The target is cell division protein ZapA from a Deltaproteobacteria bacterium.

Target sequence: MATKKSVSVRILDQTFHMTTDASPERVDKIAEFLSKNLQQAIMKSKSGSPYQAAILAALNITEKYFDAIEKQGELKSRVTEKSKKILGLLESAGSPAKHP

Starting nanobody, numbered sequentially along its chain: QVQLQESGGGLVQPGGSLRLSCAASGSPISSYWVGWYRQAPGKQREPVAISLTNGLAFYAEPVKGRFTISRDNAQNKVYLQMNSLKPEDTAVYYCWLSDVFSPEPSWGQGTQVTVSS

In silico complex, binder last:
């Protein structure tokens, strides 16, 4: 649907080229989020390896991804339960008396 | 491979200052992340300050506002200005150099900093 564009993205001091249909604002937000996670991993690293720090940052982001999926499922369940309650109330209010 | 040699460590009273220096040889530091780590007795080595190739610098929380990393690409040197020193800053300080995706960084041999009354 959306037209993909070639963009340059800066993460820390590195520039990457990618093709995306995301808005420039969303690309900037993703780059800023990734850069902050990388900085945190680098400053916690005991080994002094930026490569290992990048792996740890990726693990942390992956954990956040699964947490977000779990919370989305919980929200969908609450919306479903409320929808069932509303439908039940409407059916009760609009239903004629039971058959004999 | 890049070789690193630290200097400038010593004994200083609390509240004092020291400037650590690291001389690099074998490659220009302009292409690398450079930094300082420290290891206190009985503790794991930890990052103190890291300078990226574009001038960004990261600092460990306990040293923010007191320590400043800088580099001189022309002389191939890295510095750590340490002000308002505290006893908890006592450690061996290591010069460190890596590129973004190198699996192994380069380390100096370390210089002792001791802060005591």
């Amino acid at each position: 649907m959306a037209t993909k564009k070639s963009v340059s993205v800066r993460i820390l001091d590195q520039t990457f080229h990618m093709t995306t249909d995301a808005s420039p604002e969303r690309v900037d937000k993703i780059a800023e989020f990734l850069s902050k996670n990388l900085q945190q991993a680098i400053m916690k690293s005991k080994s002094g390896s930026p490569y290992q720090a990048a792996i740890l940052a990726a693990l942390n982001i992956t954990e956040k991804y699964f947490d977000a999926i779990e919370k989305q499922g919980e929200l969908k369940s609450r919306v479903t339960e409320k929808s069932k309650k509303i439908l039940g109330l409407l059916e009760s209010a609009g239903s004629p008396a039971k058959h004999p | 491979q890049v070789q690193l040699q630290e200097s400038g460590g010593g004994l200083v009273q609390p509240g004092g200052s020291l400037r650590l220096s690291c001389a690099a040889s074998g490659s220009p530091i302009s292409s690398y992340w450079v930094g300082w780590y420290r290891q206190a007795p009985g503790k794991q080595r930890e990052p103190v300050a890291i300078s990226l190739t574009n001038g960004l610098a990261f600092y460990a929380e306990p040293v923010k506002g007191r320590f400043t990393i800088s580099r001189d690409n022309a002389q191939n040197k890295v510095y750590l200005q340490m002000n308002s020193l505290k006893p908890e800053d006592t450690a061996v300080y290591y010069c460190w150099l890596s590129d973004v995706f190198s699996p192994e960084p380069s380390w100096g041999q370390g210089t002792q900093v001791t802060v005591s009354s």

All structures here are computed, so every effect on binding is a prediction rather than a measurement.

Problem: Is the binder variant S98->R + P103->V predicted to bind less well than the starting baseline?

Solution: Yes, far weaker binding is predicted. In the binder's CDR3 loop, S98 rests against target P50 and P103 grazes target S49, whereas the candidate cannot be placed reliably on ZapA. Arginine may be too bulky for serine's place, though either change could be responsible. The baseline stays.

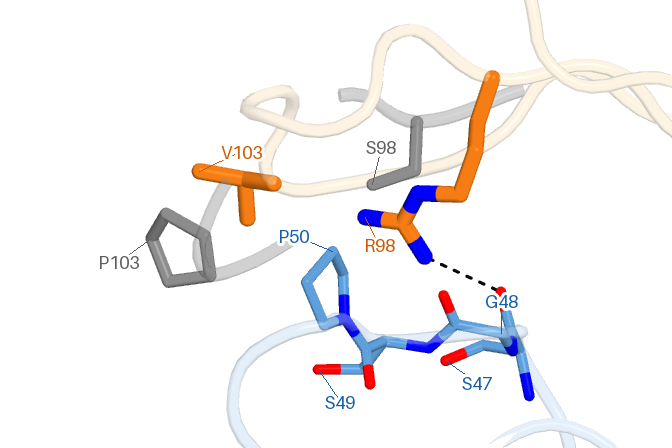
S98->R + P103->V near target S47, G48, S49 and P50, with old side chains gray, new ones orange and target residues blue. Each close-up shows one of several predicted models, with close polar atoms joined by dashes; the description keeps to bonds found in a majority of the models.

Problem: Does L52->R + T53->F + F58->S improve complementarity at the interface?

Solution: No, predicted binding worsens sharply. In CDR2, L52 lies against target D13, T53 hydrogen-bonds to it, and F58 covers target L12, Q39 and M43. The candidate has no dependable binding mode and is dropped. Removing both a hydrogen-bonding hydroxyl and a broad nonpolar contact may be too much at once.

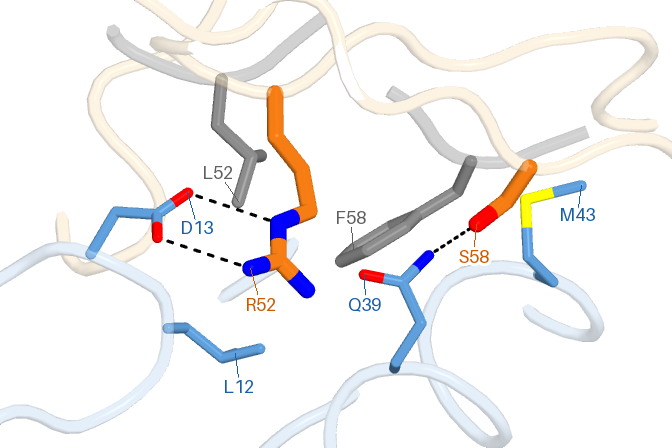
F58->S + L52->R beside target L12, D13, Q39 and M43.

Problem: How does F58->L + P105->S look for binding?

Solution: Unremarkable, with predicted binding about the same. Binder L58 still meets target Q39 and M43, trading L12 for I42. Binder S105 hydrogen-bonds to the backbone of target G48, where proline packs, and binder F101 gains contact with target Q14. A ring at 58 thus seems dispensable in this combination, but the baseline stays.

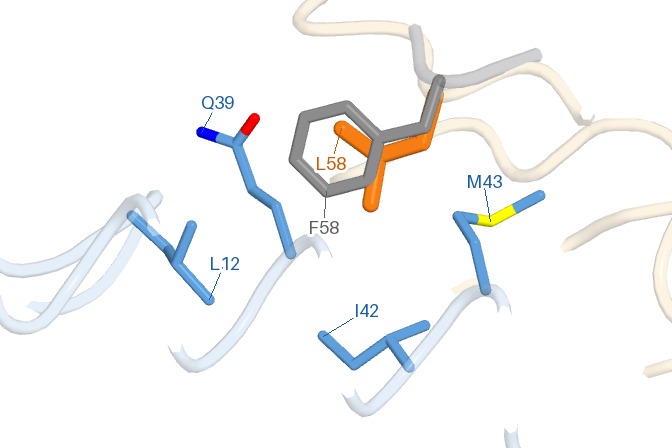
F58->L among target L12, Q39, I42 and M43.

Problem: Briefly: N54->Y + V100->S + F101->L and binding?

Solution: Severely impaired, by prediction. In the baseline, N54 touches target D13, V100 meets target Q14, and F101 just reaches target Y51. The candidate yields no trustworthy complex and is set aside. Less nonpolar surface on CDR3 or extra bulk at 54 could explain this.

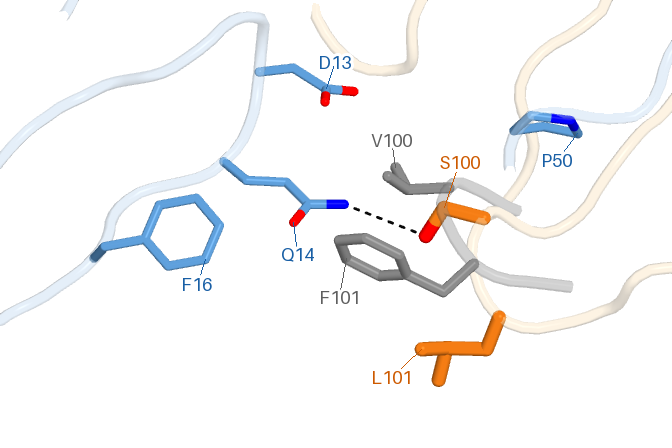
V100->S + F101->L near target D13, Q14, F16 and P50.

Problem: Should I50->N + F58->M + W96->F go into the affinity-maturation round?

Solution: No; it is predicted to undermine binding badly. Binder I50 and F58 both lean on target M43, while W96 lies against target G48 and P50 and hydrogen-bonds to the G48 backbone. Phenylalanine cannot donate that bond, and asparagine is a polar partner for methionine. Either might explain why the candidate finds no convincing fit.

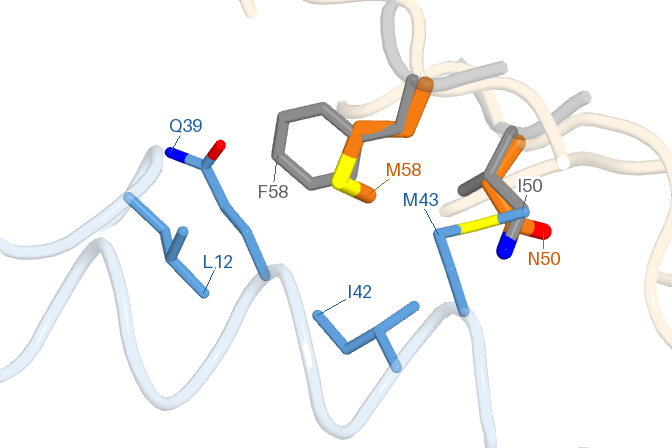
F58->M + I50->N beside target L12, Q39, I42 and M43.

Problem: Is F58->Y + S102->V + P105->R expected to bind less well than the baseline?

Solution: Yes, weaker binding is expected. Binder Y58 retains target L12, Q39 and M43, but V102 loses serine's faint contact with target S49, P50 and Y51. Binder R105 meets target G48 and S49 and hydrogen-bonds to the S47 backbone, while binder F101 gains target Q14. These contacts do not clearly explain the decline, and the baseline stays.

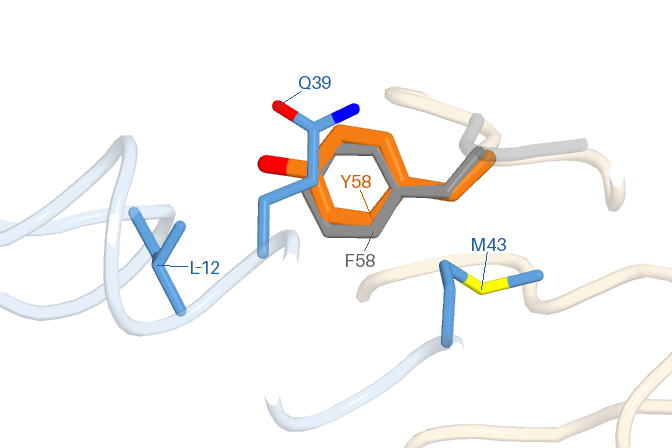
F58->Y with target L12, Q39 and M43.

Problem: Does W33->H + V100->Q + P105->H improve complementarity with the target?

Solution: No, modelled binding is far worse. W33 in CDR1 spans target L12, D13, I42 and P50 and hydrogen-bonds to D13, while binder V100 and P105 touch target Q14 and G48, respectively. The candidate's placement is uncertain, and it is discarded. Histidine probably cannot cover tryptophan's broad patch, though that change is not tested alone.

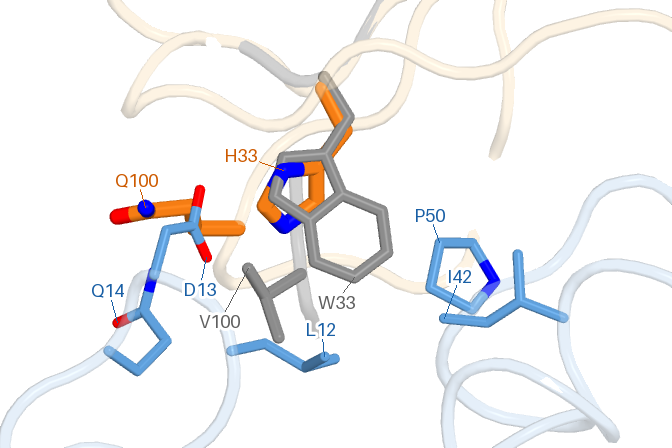
W33->H + V100->Q overlaid on the baseline pose, with target L12, D13, Q14, I42 and P50.

Problem: How does L52->N + S98->F + F101->M look for binding?

Solution: Poor; predicted binding deteriorates greatly. The baseline sets L52 against target D13, S98 against target P50 and F101 at the edge of target Y51. No reliable arrangement emerges for the candidate, so the baseline stays. As with arginine, crowding at 98 is a plausible cause.

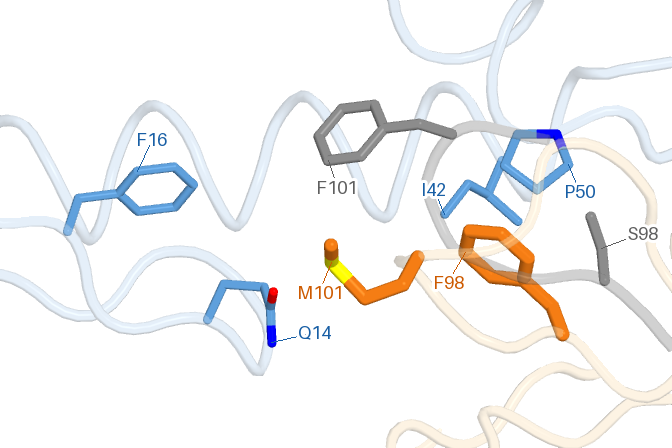
S98->F + F101->M near target Q14, F16, I42 and P50.

Problem: Briefly: I50->D + F58->I + P103->L and binding?

Solution: A large loss is predicted. Binder I50 and F58 normally share target M43, and P103 skims target S49, but the candidate has no settled position and is dropped. Burying aspartate's charge against methionine would likely be costly, although the other changes may contribute.

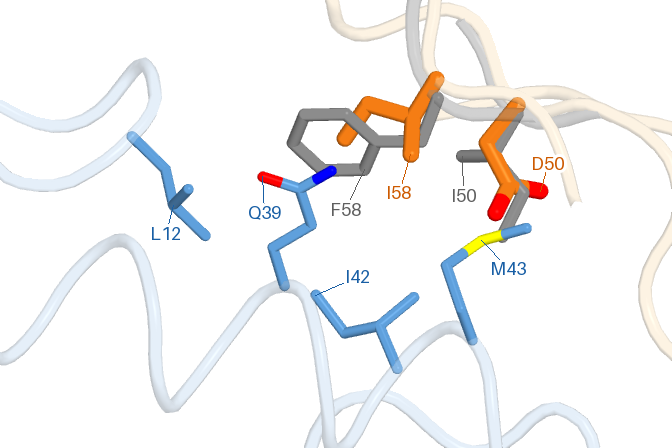
F58->I + I50->D overlaid on the baseline pose, with target L12, Q39, I42 and M43.

Problem: Should I50->V + E104->Y go into the affinity-maturation round?

Solution: Yes; it is predicted to boost binding and becomes the baseline. Binder V50 preserves the nonpolar contact with target M43, and binder L52 now also reaches target L12. Neither glutamate nor tyrosine at 104 touches the target consistently. The added hydrophobic packing may help, but the contacts do not reveal which change matters.

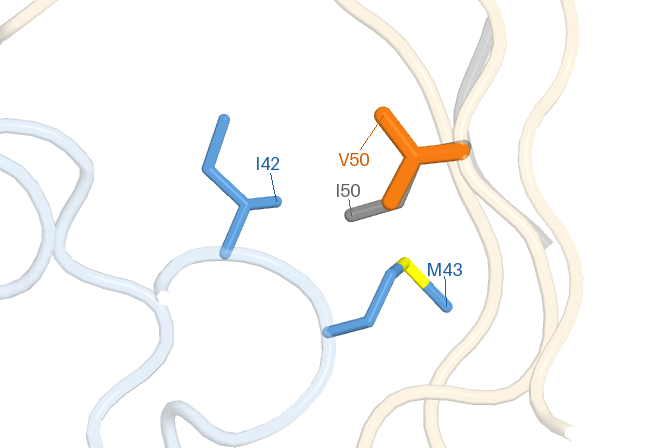
I50->V beside target I42 and M43.

Problem: Is T53->I + S98->R + P103->L predicted to bind less well than the baseline?

Solution: Yes, much weaker binding is predicted. In this baseline, T53 hydrogen-bonds to target D13, S98 meets target P50, and P103 rests on target Y51. The candidate forms no credible complex and is not kept. A large residue at 98 again accompanies a steep decline, suggesting limited room there.

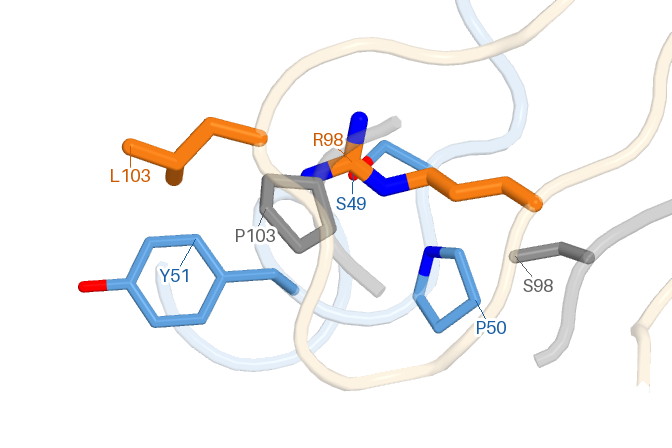
S98->R + P103->L near target S49, P50 and Y51.

Problem: Does N54->T + D99->Q + S102->G improve complementarity at the interface?

Solution: Yes, predicted binding improves, and all three changes join the baseline. Their own contacts persist: T54 touches target D13, Q99 grazes target P50, and G102 keeps a backbone-to-backbone hydrogen bond with target Y51. Elsewhere, binder Q44 gains a hydrogen bond to target K46, and F101 reaches target L12. Glycine may let CDR3 settle more comfortably, but its effect is not isolated.

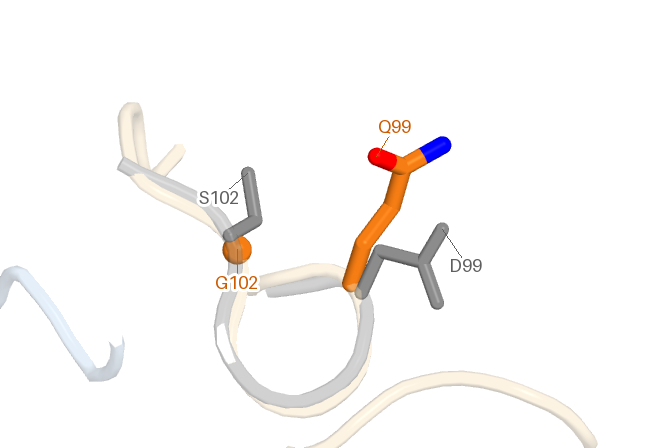
S102->G + D99->Q, with no target residue near enough to be drawn.

Problem: How does Y59->F + G102->E + P105->V look for binding?

Solution: Poor; computed binding deteriorates sharply. Binder position 59 still only brushes target M43, and V105 touches target S49 as well as G48. However, E102 loses the backbone bond to target Y51. Binder F101 gives up target L12 and L38 for Q14, and binder Q44 loses its bond to target K46. This suggests that CDR3 has shifted unfavorably, and the baseline stays.

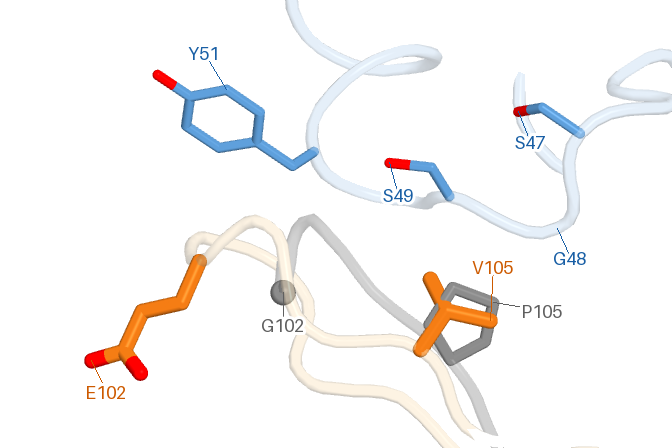
P105->V + G102->E beside target S47, G48, S49 and Y51.

Problem: Briefly: T53->V + V100->P + P105->G and binding?

Solution: Little effect is predicted, so the baseline stays. Binder V53 loses the side-chain hydrogen bond to target D13 but keeps the backbone one. P100 still meets target Q14, and G105 replaces packing against target G48 with a backbone bond. Binder F101 gains target Q14 and F16 but loses A54, P103 leaves target Y51, and Q44 loses its bond to target K46. Gains and losses apparently cancel.

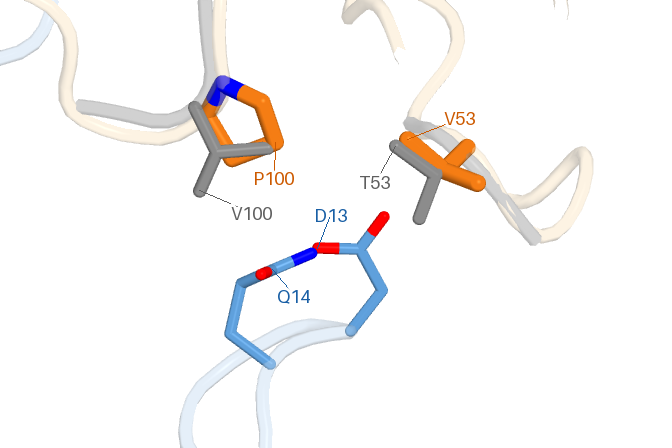
T53->V + V100->P with target D13 and Q14.

Problem: Should V50->I + L56->P + V100->P go into the affinity-maturation round?

Solution: Yes; stronger binding is expected, and this candidate becomes the baseline. The restored I50 stays on target M43, P100 stays on target Q14, and position 56 still makes no lasting contact. Binder F101 gains target Q14 and F16 while losing A54, T54 leaves target D13, and Q44 loses its bond to target K46. Both candidates with P100 bring F101 onto target F16, so proline may shape the loop, although the gain belongs to the whole set.

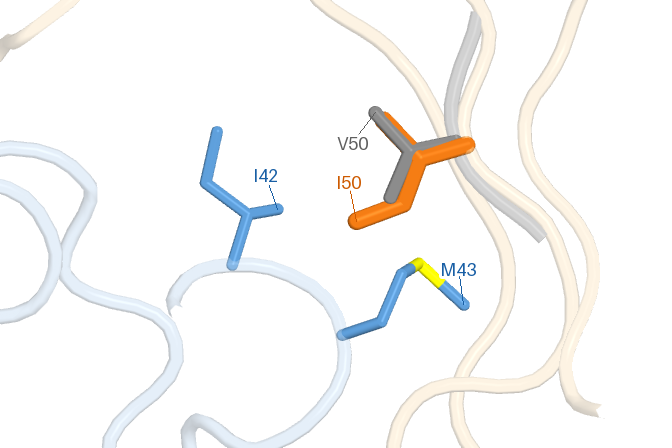
V50->I beside target I42 and M43.

Problem: Is F58->Y + S98->D expected to bind less well than the baseline?

Solution: Yes, weaker binding is expected, and neither change is kept. Binder Y58 retains target Q39 and M43, and D98 retains target P50, so contacts alone do not explain it. There may be a cost to stripping water from a charge beside proline or from a hydroxyl near methionine.

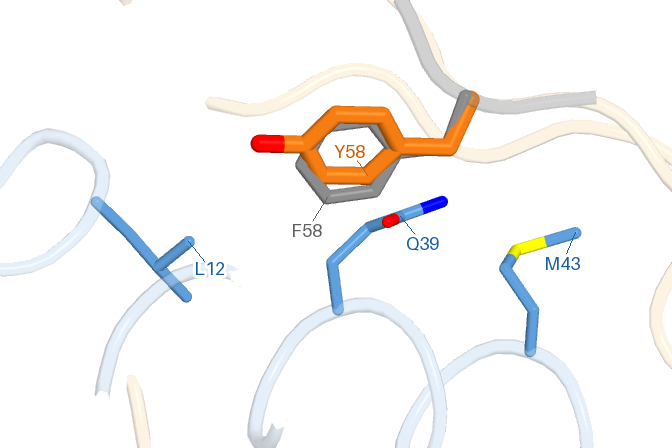
F58->Y near target L12, Q39 and M43.

Problem: Does I50->P + P100->A + P105->E improve complementarity with the target?

Solution: No, predicted binding worsens greatly. Binder I50, P100 and P105 contact target M43, Q14 and G48, respectively, whereas the candidate cannot be positioned with confidence. Proline at binder position 50 may distort its strand, and removing two prolines may loosen CDR3. The baseline stays.

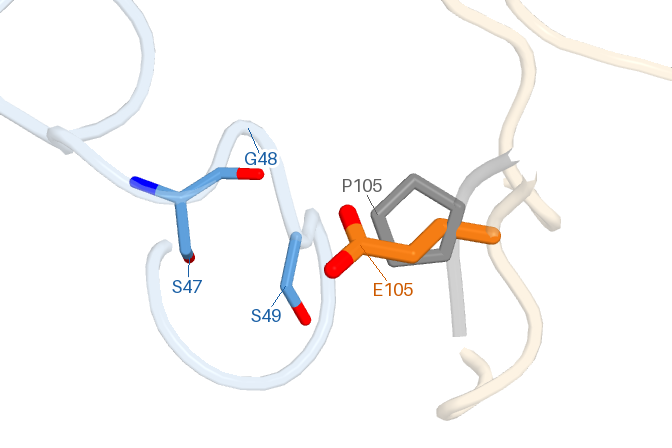
P105->E beside target S47, G48 and S49.

The best design overall carries N54->T + L56->P + D99->Q + V100->P + S102->G + E104->Y, with position 50 back at isoleucine. It is predicted to bind far better than the starting nanobody, through a confidently modelled interface.

Final sequence: QVQLQESGGGLVQPGGSLRLSCAASGSPISSYWVGWYRQAPGKQREPVAISLTTGPAFYAEPVKGRFTISRDNAQNKVYLQMNSLKPEDTAVYYCWLSQPFGPYPSWGQGTQVTVSS

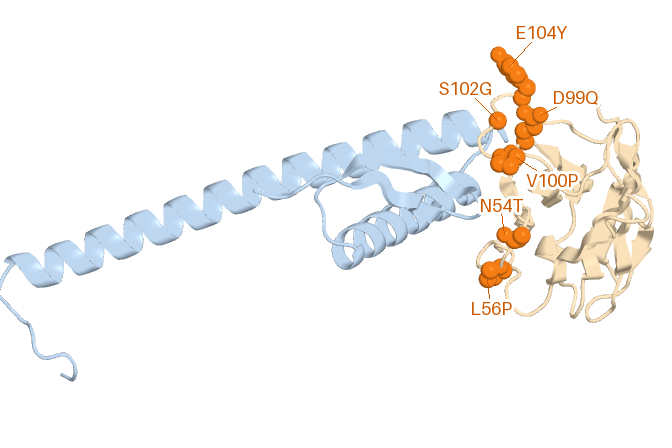
The whole final complex, with the target pale blue, the binder pale orange and side chains that differ from the start as orange spheres.

Against ZapA, the predictions favor nonpolar packing supported by hydrogen bonds, though each preference is inferred from changes made in groups. Binder W33, L52 and T53 hold the target's L12 and D13 loop, where the T53 hydroxyl appears replaceable. Target M43 suits isoleucine or valine at binder position 50 and phenylalanine at 58, with leucine tolerated. Binder Y37, W96, P105 and W107 gather around target G48, with W96 bonding to its backbone, and a small, neutral S98 fits against target P50.

Further along CDR3, the predictions favor proline at 100 and an aromatic F101 spread over target L12, Q14, F16 and L38. They also favor glycine at 102, whose backbone bonds to target Y51, and proline at 103, which rests on that same tyrosine. Position 105 tolerates serine or glycine in place of proline. The predictions argue against bulk or charge at 98, polar residues or proline at 50, tyrosine at 58, valine or glutamate at 102, and smaller rings in place of W33 or W96.